# Mutating a minibinder against a ubiquinol-cytochrome C chaperone

The target is the ubiquinol-cytochrome C chaperone of an unclassified Anderseniella, or possibly one domain of it.

Target: MILKSILSRTQKLNPVRTVYEAIVAQARRPELYSELGVPDTLDGRFDMIILHNDAVMCHMQAGEEADKLFAQALIDELFRDMDRSLREMGVGDMGVGKRVKKMATVYYGRANAYGNARAAGDGSLVAALVRNVFEGDENRTHAAELLAKYAGVMHDAVGLMDRADIRAGKLNLDGLEPVTRIN

Starting binder: MLRKLKKELSDLFNEFLDVLDKMDDEDDDDILRELEDLYGEAQDFFDKLSKELKDDPDPRNDPYFKQLSFRAQKLIKIIRYFINRIEERR

Folding the sequences together gives this model.
Amino acid sequence: MILKSILSRTQKLNPVRTVYEAIVAQARRPELYSELGVPDTLDGRFDMIILHNDAVMCHMQAGEEADKLFAQALIDELFRDMDRSLREMGVGDMGVGKRVKKMATVYYGRANAYGNARAAGDGSLVAALVRNVFEGDENRTHAAELLAKYAGVMHDAVGLMDRADIRAGKLNLDGLEPVTRIN
Amino acid sequence: MLRKLKKELSDLFNEFLDVLDKMDDEDDDDILRELEDLYGEAQDFFDKLSKELKDDPDPRNDPYFKQLSFRAQKLIKIIRYFINRIEERR
């Protein structure tokens, strides 16, 4: 008990990383890949991270200055993770400028496509997911519909969370199951 | 009006990408100065969107102003990330 309490307190000294790791863990749930067919590639993995991160980002950005600073720090963690992953893929002969340009282009394009399509509520999120996640394969439209529904549930659930709790490193996503079939 | 604003934002993002392309060839102080200038321009553009929304008499345009605002906010955050990274390694 006491040792776990000390470790928990030390972990909370980096609450941004704690929240980011919870986002990544949710974005890595096997159901997204094995059942919905999200490609288990670098691009597919980061599409899922961006999709999940956007829910938390939108919530924190609408808050006070401390919440907006936390939102900035979450973007920073995402970019550090992208950079590390690109370097691990052996992109070593690509200059820093080209790598960071790729990171910015991918994030700006995906985050805007998913965030704006979701806000519009007009079915364009499904089209964006088919185009970006499922590589334009229209046979995957049903999977994209399930993923869009899941993204909406996630946005709603995160939107009800106390921003101060999130800033303290408390983001509980355990109850958010990906929707993998029509009932 | 919205077409002009959409082009202005696209131009800001492309200019930002041009600065990123130079990171291997230019001194960190020069890159930081360019990013700080772009950061200010992106913030000014975001403020301009708020003013144009207030001055636009057609409420059917509100969703398009919101779209541009979300895009501008994301650009501001990305620029801030690279400013912070350069400042950390100086």

All structures and binding effects here are computed predictions, not measurements.

## D21K

Problem: With D21K swapped in, does the binder hold the target any differently?

Solution: Yes, it is predicted to hold far less well than the starting design, our first reference. Asp21, in the binder's first helix, forms a salt bridge with target Lys101. Lysine puts like charges together, which probably explains why the mutant cannot be placed reliably on the target. Asp21 stays.

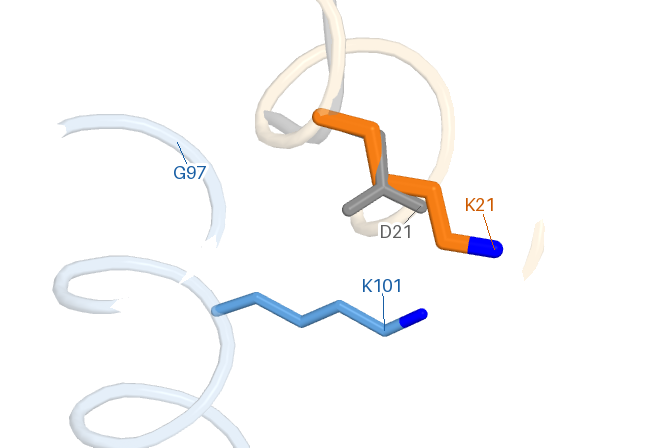
D21K laid onto the reference pose near target Gly97 and Lys101, with the old side chain gray, the new one orange and target residues blue. Each close-up shows one of several predicted models, with close polar atoms joined by dashes; some don't hold up in repeat predictions, and the text doesn't count them.

## Q67Y/Y81H

Problem: Can Q67Y/Y81H be regarded as beneficial for engaging the target?

Solution: No, it is predicted to be very detrimental. In the reference's third helix, Gln67 touches target Asn116, and Tyr81 lies against target Asp76 and Phe79. The mutant has no dependable pose. Tyrosine may crowd position 67, or histidine may be too polar beside Phe79. Neither is kept.

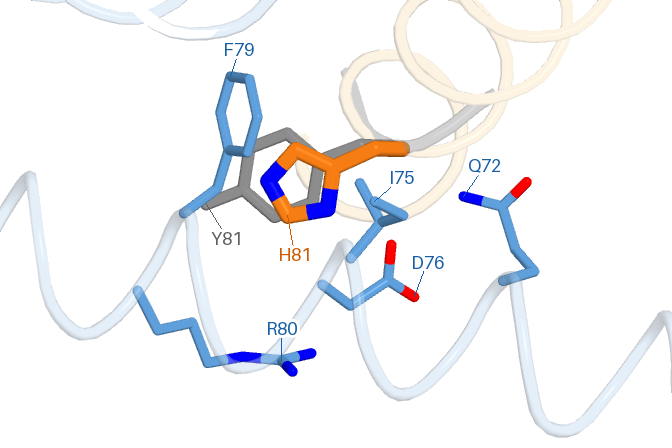
Y81H laid onto the reference pose near target Asp76, Phe79 and Arg80.

## F13L/L75Y

Problem: Is F13L/L75Y tolerated without loss of affinity?

Solution: No, predicted affinity falls sharply, and the mutant's placement is uncertain. Binder Phe13, in the first helix, rests on target Tyr108, which binder Leu75 grazes from the third. Removing one ring and adding another may spoil the fit around Tyr108, though either mutation could be responsible. Both are dropped.

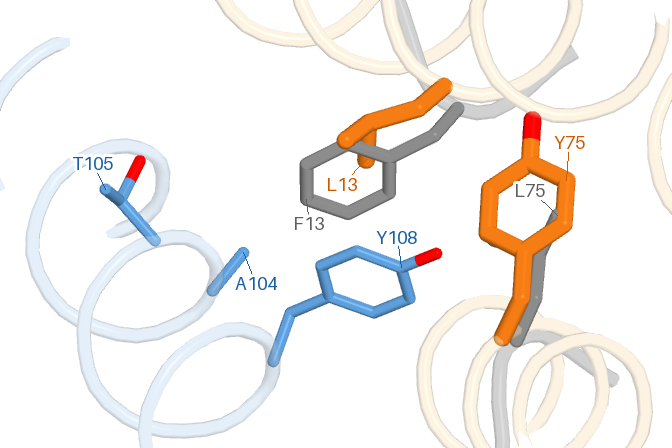
F13L/L75Y beside target Ala104, Thr105 and Tyr108.

## Y81F

Problem: Is the Y81F mutant a stronger binder than the reference, or a weaker one?

Solution: A stronger one, by prediction. Without the hydroxyl, the binder's ring keeps its contacts with target Asp76 and Phe79 and also reaches Arg80. Binder Lys74 gains contact with target Met57, and binder Arg85 forms a salt bridge with target Asp83. The hydroxyl has no evident hydrogen-bond partner on the target, so a plain ring may settle more easily. This mutant becomes the reference.

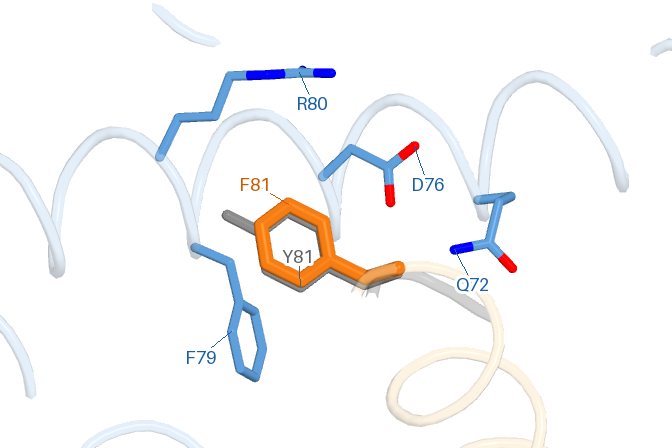
Y81F beside target Asp76, Phe79 and Arg80.

## F82Y

Problem: Is binding preserved, improved or reduced following F82Y?

Solution: Reduced, in the model. Binder Phe82, in the third helix, nestles against target Phe79 and Val100. Tyrosine retains these contacts and adds a hydrogen bond to the Val100 backbone, while binder Gln73 loses touch with target Gln61. The new bond may not repay the cost of taking a hydroxyl out of water into a greasy site. Phe82 stays.

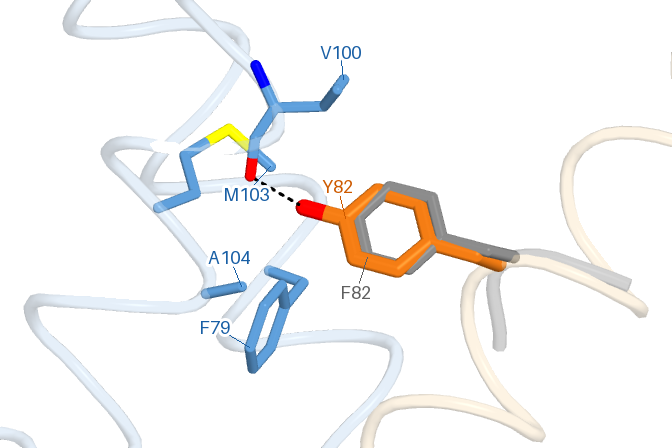
F82Y among target Phe79, Val100, Met103 and Ala104.

## D24M

Problem: If we swap in D24M, does the binder's grip change?

Solution: Yes, the predicted grip is much weaker, with no trustworthy pose. Asp24, in a binder loop, meets target Gly95 and Val96 and hydrogen-bonds to the backbone of Val96 and Gly97. A short carboxylate suits backbone NH groups near the start of a helix, and methionine presumably cannot replace that anchor. Asp24 stays.

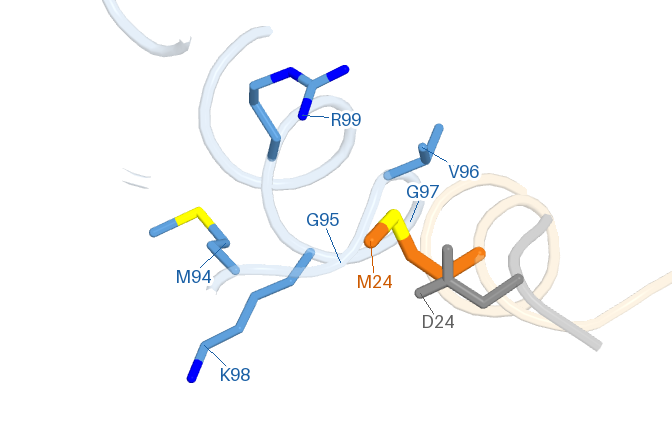
D24M laid onto the reference pose near target Gly95, Val96 and Gly97.

## K74R

Problem: Can K74R be considered beneficial for engaging the target?

Solution: Yes, it is predicted to help. Lys74, in the binder's third helix, forms a salt bridge with target Asp54 and touches Met57, Tyr108 and Ala111. Arginine gives up Met57, keeps the rest and adds a hydrogen bond to target Asn112. Its broad guanidinium group probably helps by serving several polar partners at once. This mutant is the new reference.

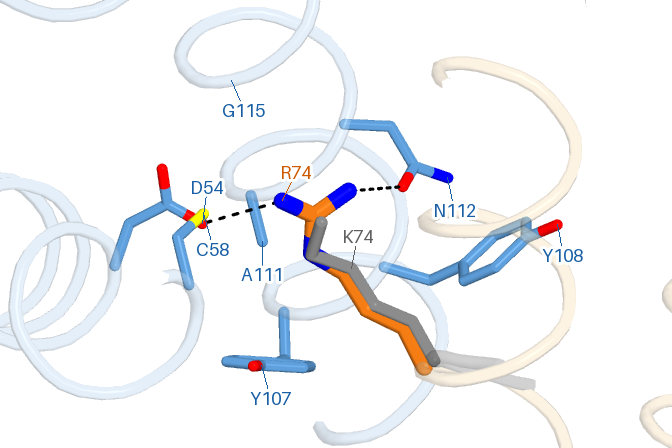
K74R near target Asp54, Tyr108, Ala111 and Asn112.

## K77Y

Problem: Is K77Y tolerated without loss of affinity?

Solution: Yes, predicted affinity is about unchanged. Binder Lys77, in the third helix, lies along target Met57, Ala71, Gln72 and Ile75 and hydrogen-bonds to Gln61. Tyrosine covers the same surface and keeps the binder's backbone hydrogen bond to Gln72, but meets Gln61 without bonding to it. Ring packing may offset the lost bond. The reference is unchanged.

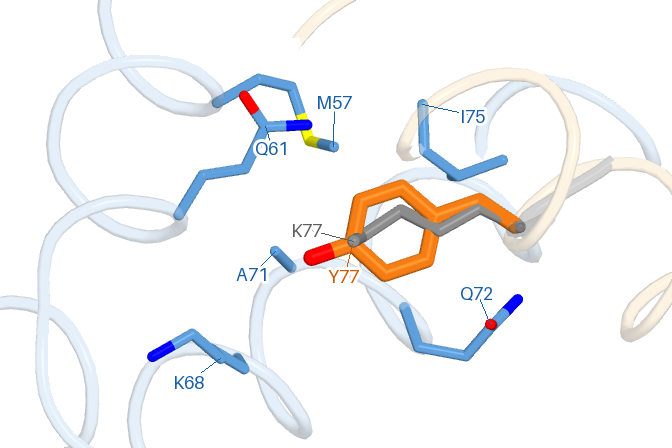
K77Y beside target Met57, Gln61, Gln72 and Ile75.

## L9P/L17F

Problem: Which better describes L9P/L17F: stronger than the reference, or weaker?

Solution: Much weaker, as modelled. Binder position 9 still skims target Tyr108, and position 17 still rests against target Lys101. Elsewhere, binder Phe81 loses target Arg80 while other contacts appear, so the contacts explain little. Proline tends to break helices and may disrupt the binder's first, but Phe17 could also contribute. Both are discarded.

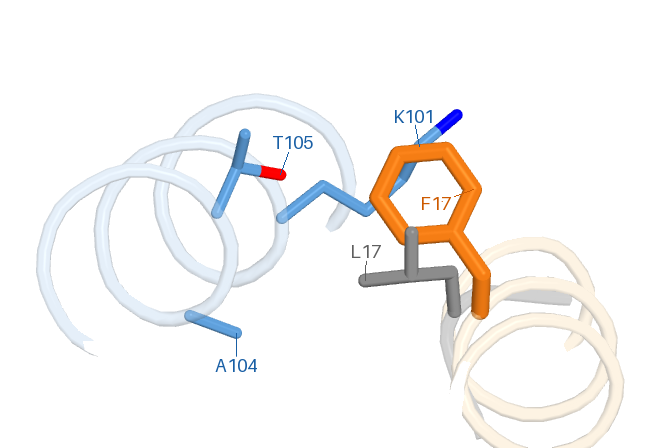
L17F near target Lys101, Ala104 and Thr105.

## R71M/K77Y

Problem: Is binding preserved, improved or reduced following R71M/K77Y?

Solution: Improved, according to the prediction. In the binder's third helix, Arg71 touches only target Asn112, whereas Met71 also lies against Tyr108 and Ala111 and makes a backbone hydrogen bond to Tyr108. Binder Tyr77 again trades away the hydrogen bond to target Gln61, but now forms one to the target's Lys68 backbone. Binder Pro63 and Tyr64 reach target Ala119, and Tyr64 also meets Ala120.

Binder Gln73 loses contact with target Gln61, and binder Arg74 leaves target Tyr108 and Ala111, a patch that seems to suit nonpolar methionine. Since K77Y alone makes little difference, R71M probably matters, either by itself or together with Tyr77. Both enter the reference.

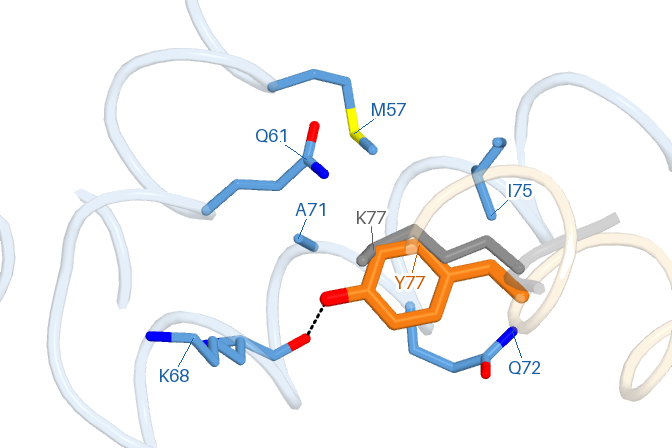
K77Y, within the double mutant, near target Met57, Gln61, Lys68 and Gln72.

## D24Q/R74F

Problem: With D24Q/R74F swapped in, does the binder hold on any differently?

Solution: Yes, its predicted hold weakens. Binder Gln24 touches target Met94 but loses aspartate's hydrogen bonds to the Val96 and Gly97 backbone. Binder Phe74 contacts target Met57, Ile75, Tyr107 and Tyr108, but forfeits the Asp54 salt bridge and the hydrogen bonds that arginine now makes to Gln61 and Tyr107. Binder Leu20 also slips off target Val100. Either set of polar losses could explain the decline, and neither mutation is kept.

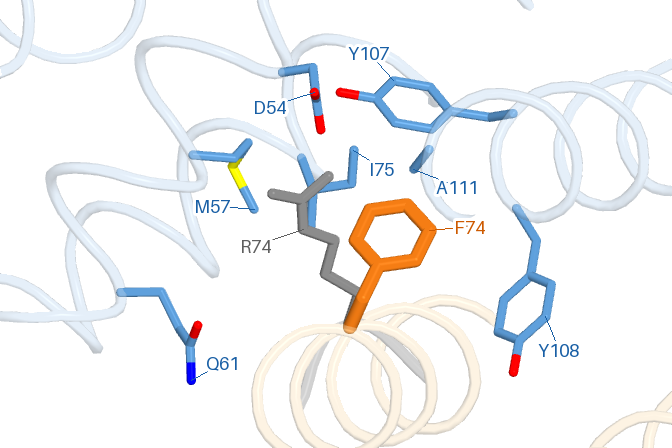
R74F among target Asp54, Met57, Gln61 and Tyr107.

## N84R

Problem: Can N84R be regarded as beneficial for engaging the target?

Solution: No, it is predicted to be inconsequential. Asn84, in the binder's third helix, has no lasting target contact, and arginine only brushes target Asp76, although binder Arg74 gains contact with target Ile75. An opposite charge nearby, with no salt bridge, apparently adds little. Asn84 stays.

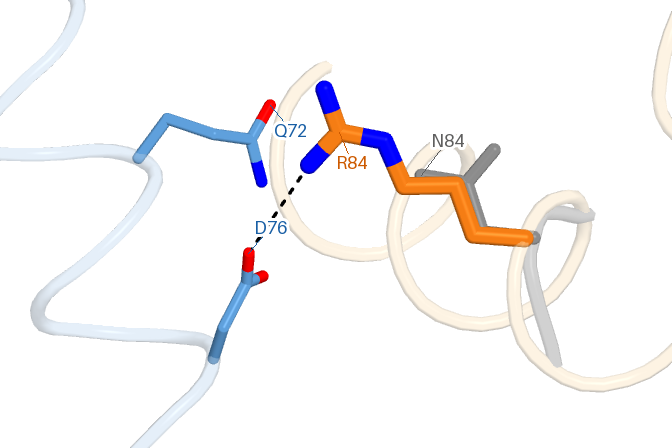
N84R near target Gln72 and Asp76.

## R60K

Problem: Does the binder tolerate R60K without losing affinity?

Solution: Yes, computed affinity is much the same. Neither side chain at this third-helix position engages the target steadily, and the charge is conserved. Binder Arg85 no longer sits close to the like charge of target Arg87, with no evident benefit. Arg60 stays.

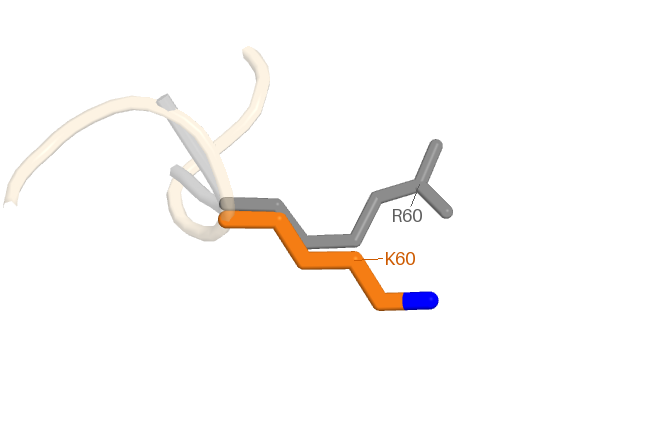
R60K, with no target residue close enough to be drawn.

## F70L

Problem: Is the F70L mutant stronger than the reference, or weaker?

Solution: Neither; it is predicted to bind equivalently. Binder Phe70, in the third helix, covers target Cys58, Gln61 and Ala62. Leucine loses Ala62 but keeps the others, along with the binder's backbone hydrogen bond to Gln61. A smaller hydrophobic side chain seems sufficient, though no better, so Phe70 remains.

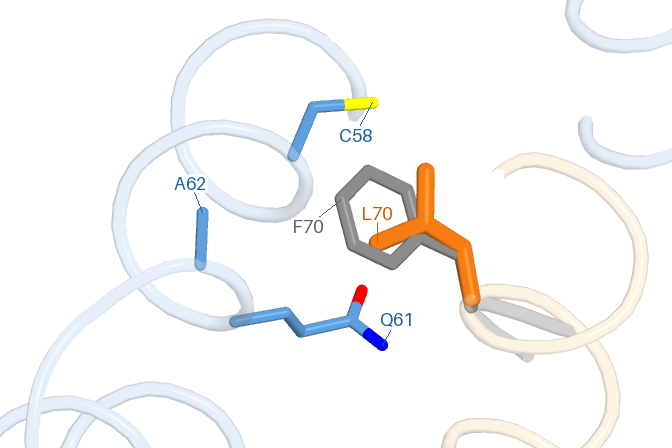
F70L beside target Cys58, Gln61 and Ala62.

## Q67T/R85N

Problem: Is binding preserved, improved or reduced following Q67T/R85N?

Solution: Preserved, in the model. Binder Gln67 hydrogen-bonds to target Asn116 and the Asn112 backbone, while threonine merely touches Asn116. Binder Asn85 loses arginine's salt bridge with target Asp83, but also escapes the positive charges of target Arg87 and Arg99. Binder Ile78 loses target Ile75. These contacts may matter little, or relief from repulsion may offset their loss. Neither mutation is adopted.

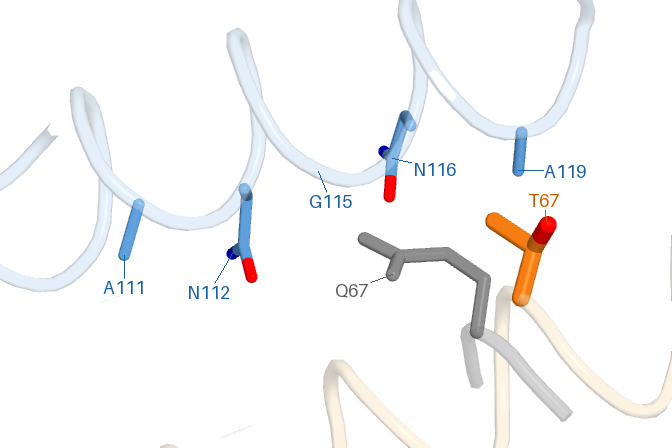
Q67T near target Asn112, Gly115 and Asn116.

## K51E/F70L

Problem: If we swap in K51E/F70L, does the binder's hold change?

Solution: Not really; the predicted hold is as before. Position 51, in the binder's second helix, makes no steady target contact with either charge. Binder Leu70 keeps only target Gln61, including the backbone hydrogen bond, which again suggests that the ring is dispensable. The reference stands.

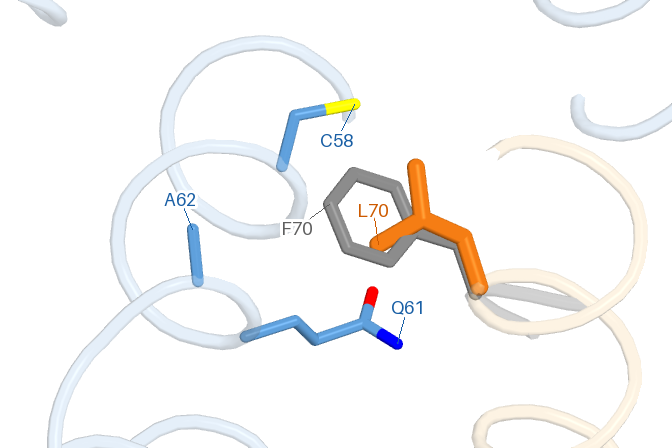
F70L, within the double mutant, near target Cys58, Gln61 and Ala62.

## Y64H

Problem: Can Y64H be considered beneficial for engaging the target?

Solution: No, its predicted effect is negligible. Early in the binder's third helix, histidine lies against target Ala119 and Ala120 just as tyrosine does, although binder Gln67 loses its hydrogen bond to the target's Asn112 backbone. Either ring seems able to cover these small side chains. Tyr64 stays.

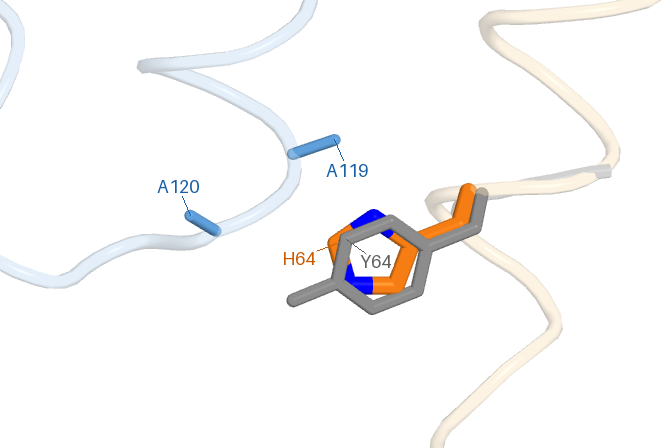
Y64H beside target Ala119 and Ala120.

## What the target wants from a binder

The best design carries R71M/K74R/K77Y/Y81F. It is predicted to bind far better than the starting design, with a confidently modelled interface.

Final binder: MLRKLKKELSDLFNEFLDVLDKMDDEDDDDILRELEDLYGEAQDFFDKLSKELKDDPDPRNDPYFKQLSFMAQRLIYIIRFFINRIEERR

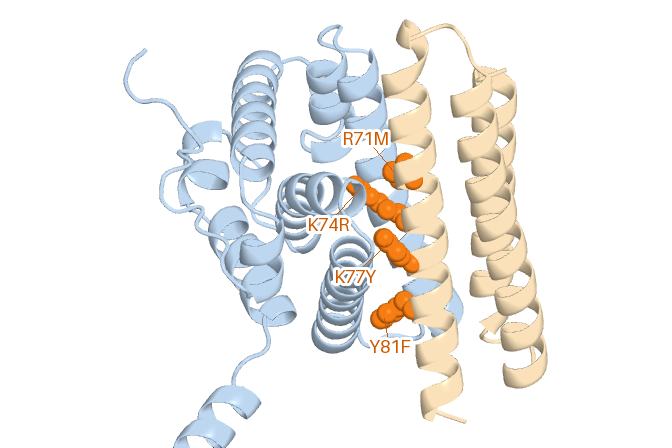
The final complex, with the target pale blue, the binder pale orange and the side chains that differ from the start as orange spheres.

The predictions favor precisely placed charges on the binder: Asp21 facing target Lys101, Asp24 against the target backbone at Val96 and Gly97, and Arg74 pairing with target Asp54 while hydrogen-bonding to its neighbors.

They also favor nonpolar cover, with binder Phe81 and Phe82 around target Phe79, and binder Met71, tested only alongside Tyr77, against target Tyr108 and Ala111. Binder Phe13, Leu17, Leu20 and Ile78 add further packing, though none is tested alone. Binder positions 51, 60, 64, 67, 70, 77, 84 and 85 look more forgiving, at least for some substitutions.

The predictions argue against a positive charge at binder position 21, losing the carboxylate at 24, hydroxyls on the rings at 81 and 82 and, less certainly, proline within the first helix. An extra hydrogen bond is not automatically a predicted gain: the side chain must also suit its surroundings.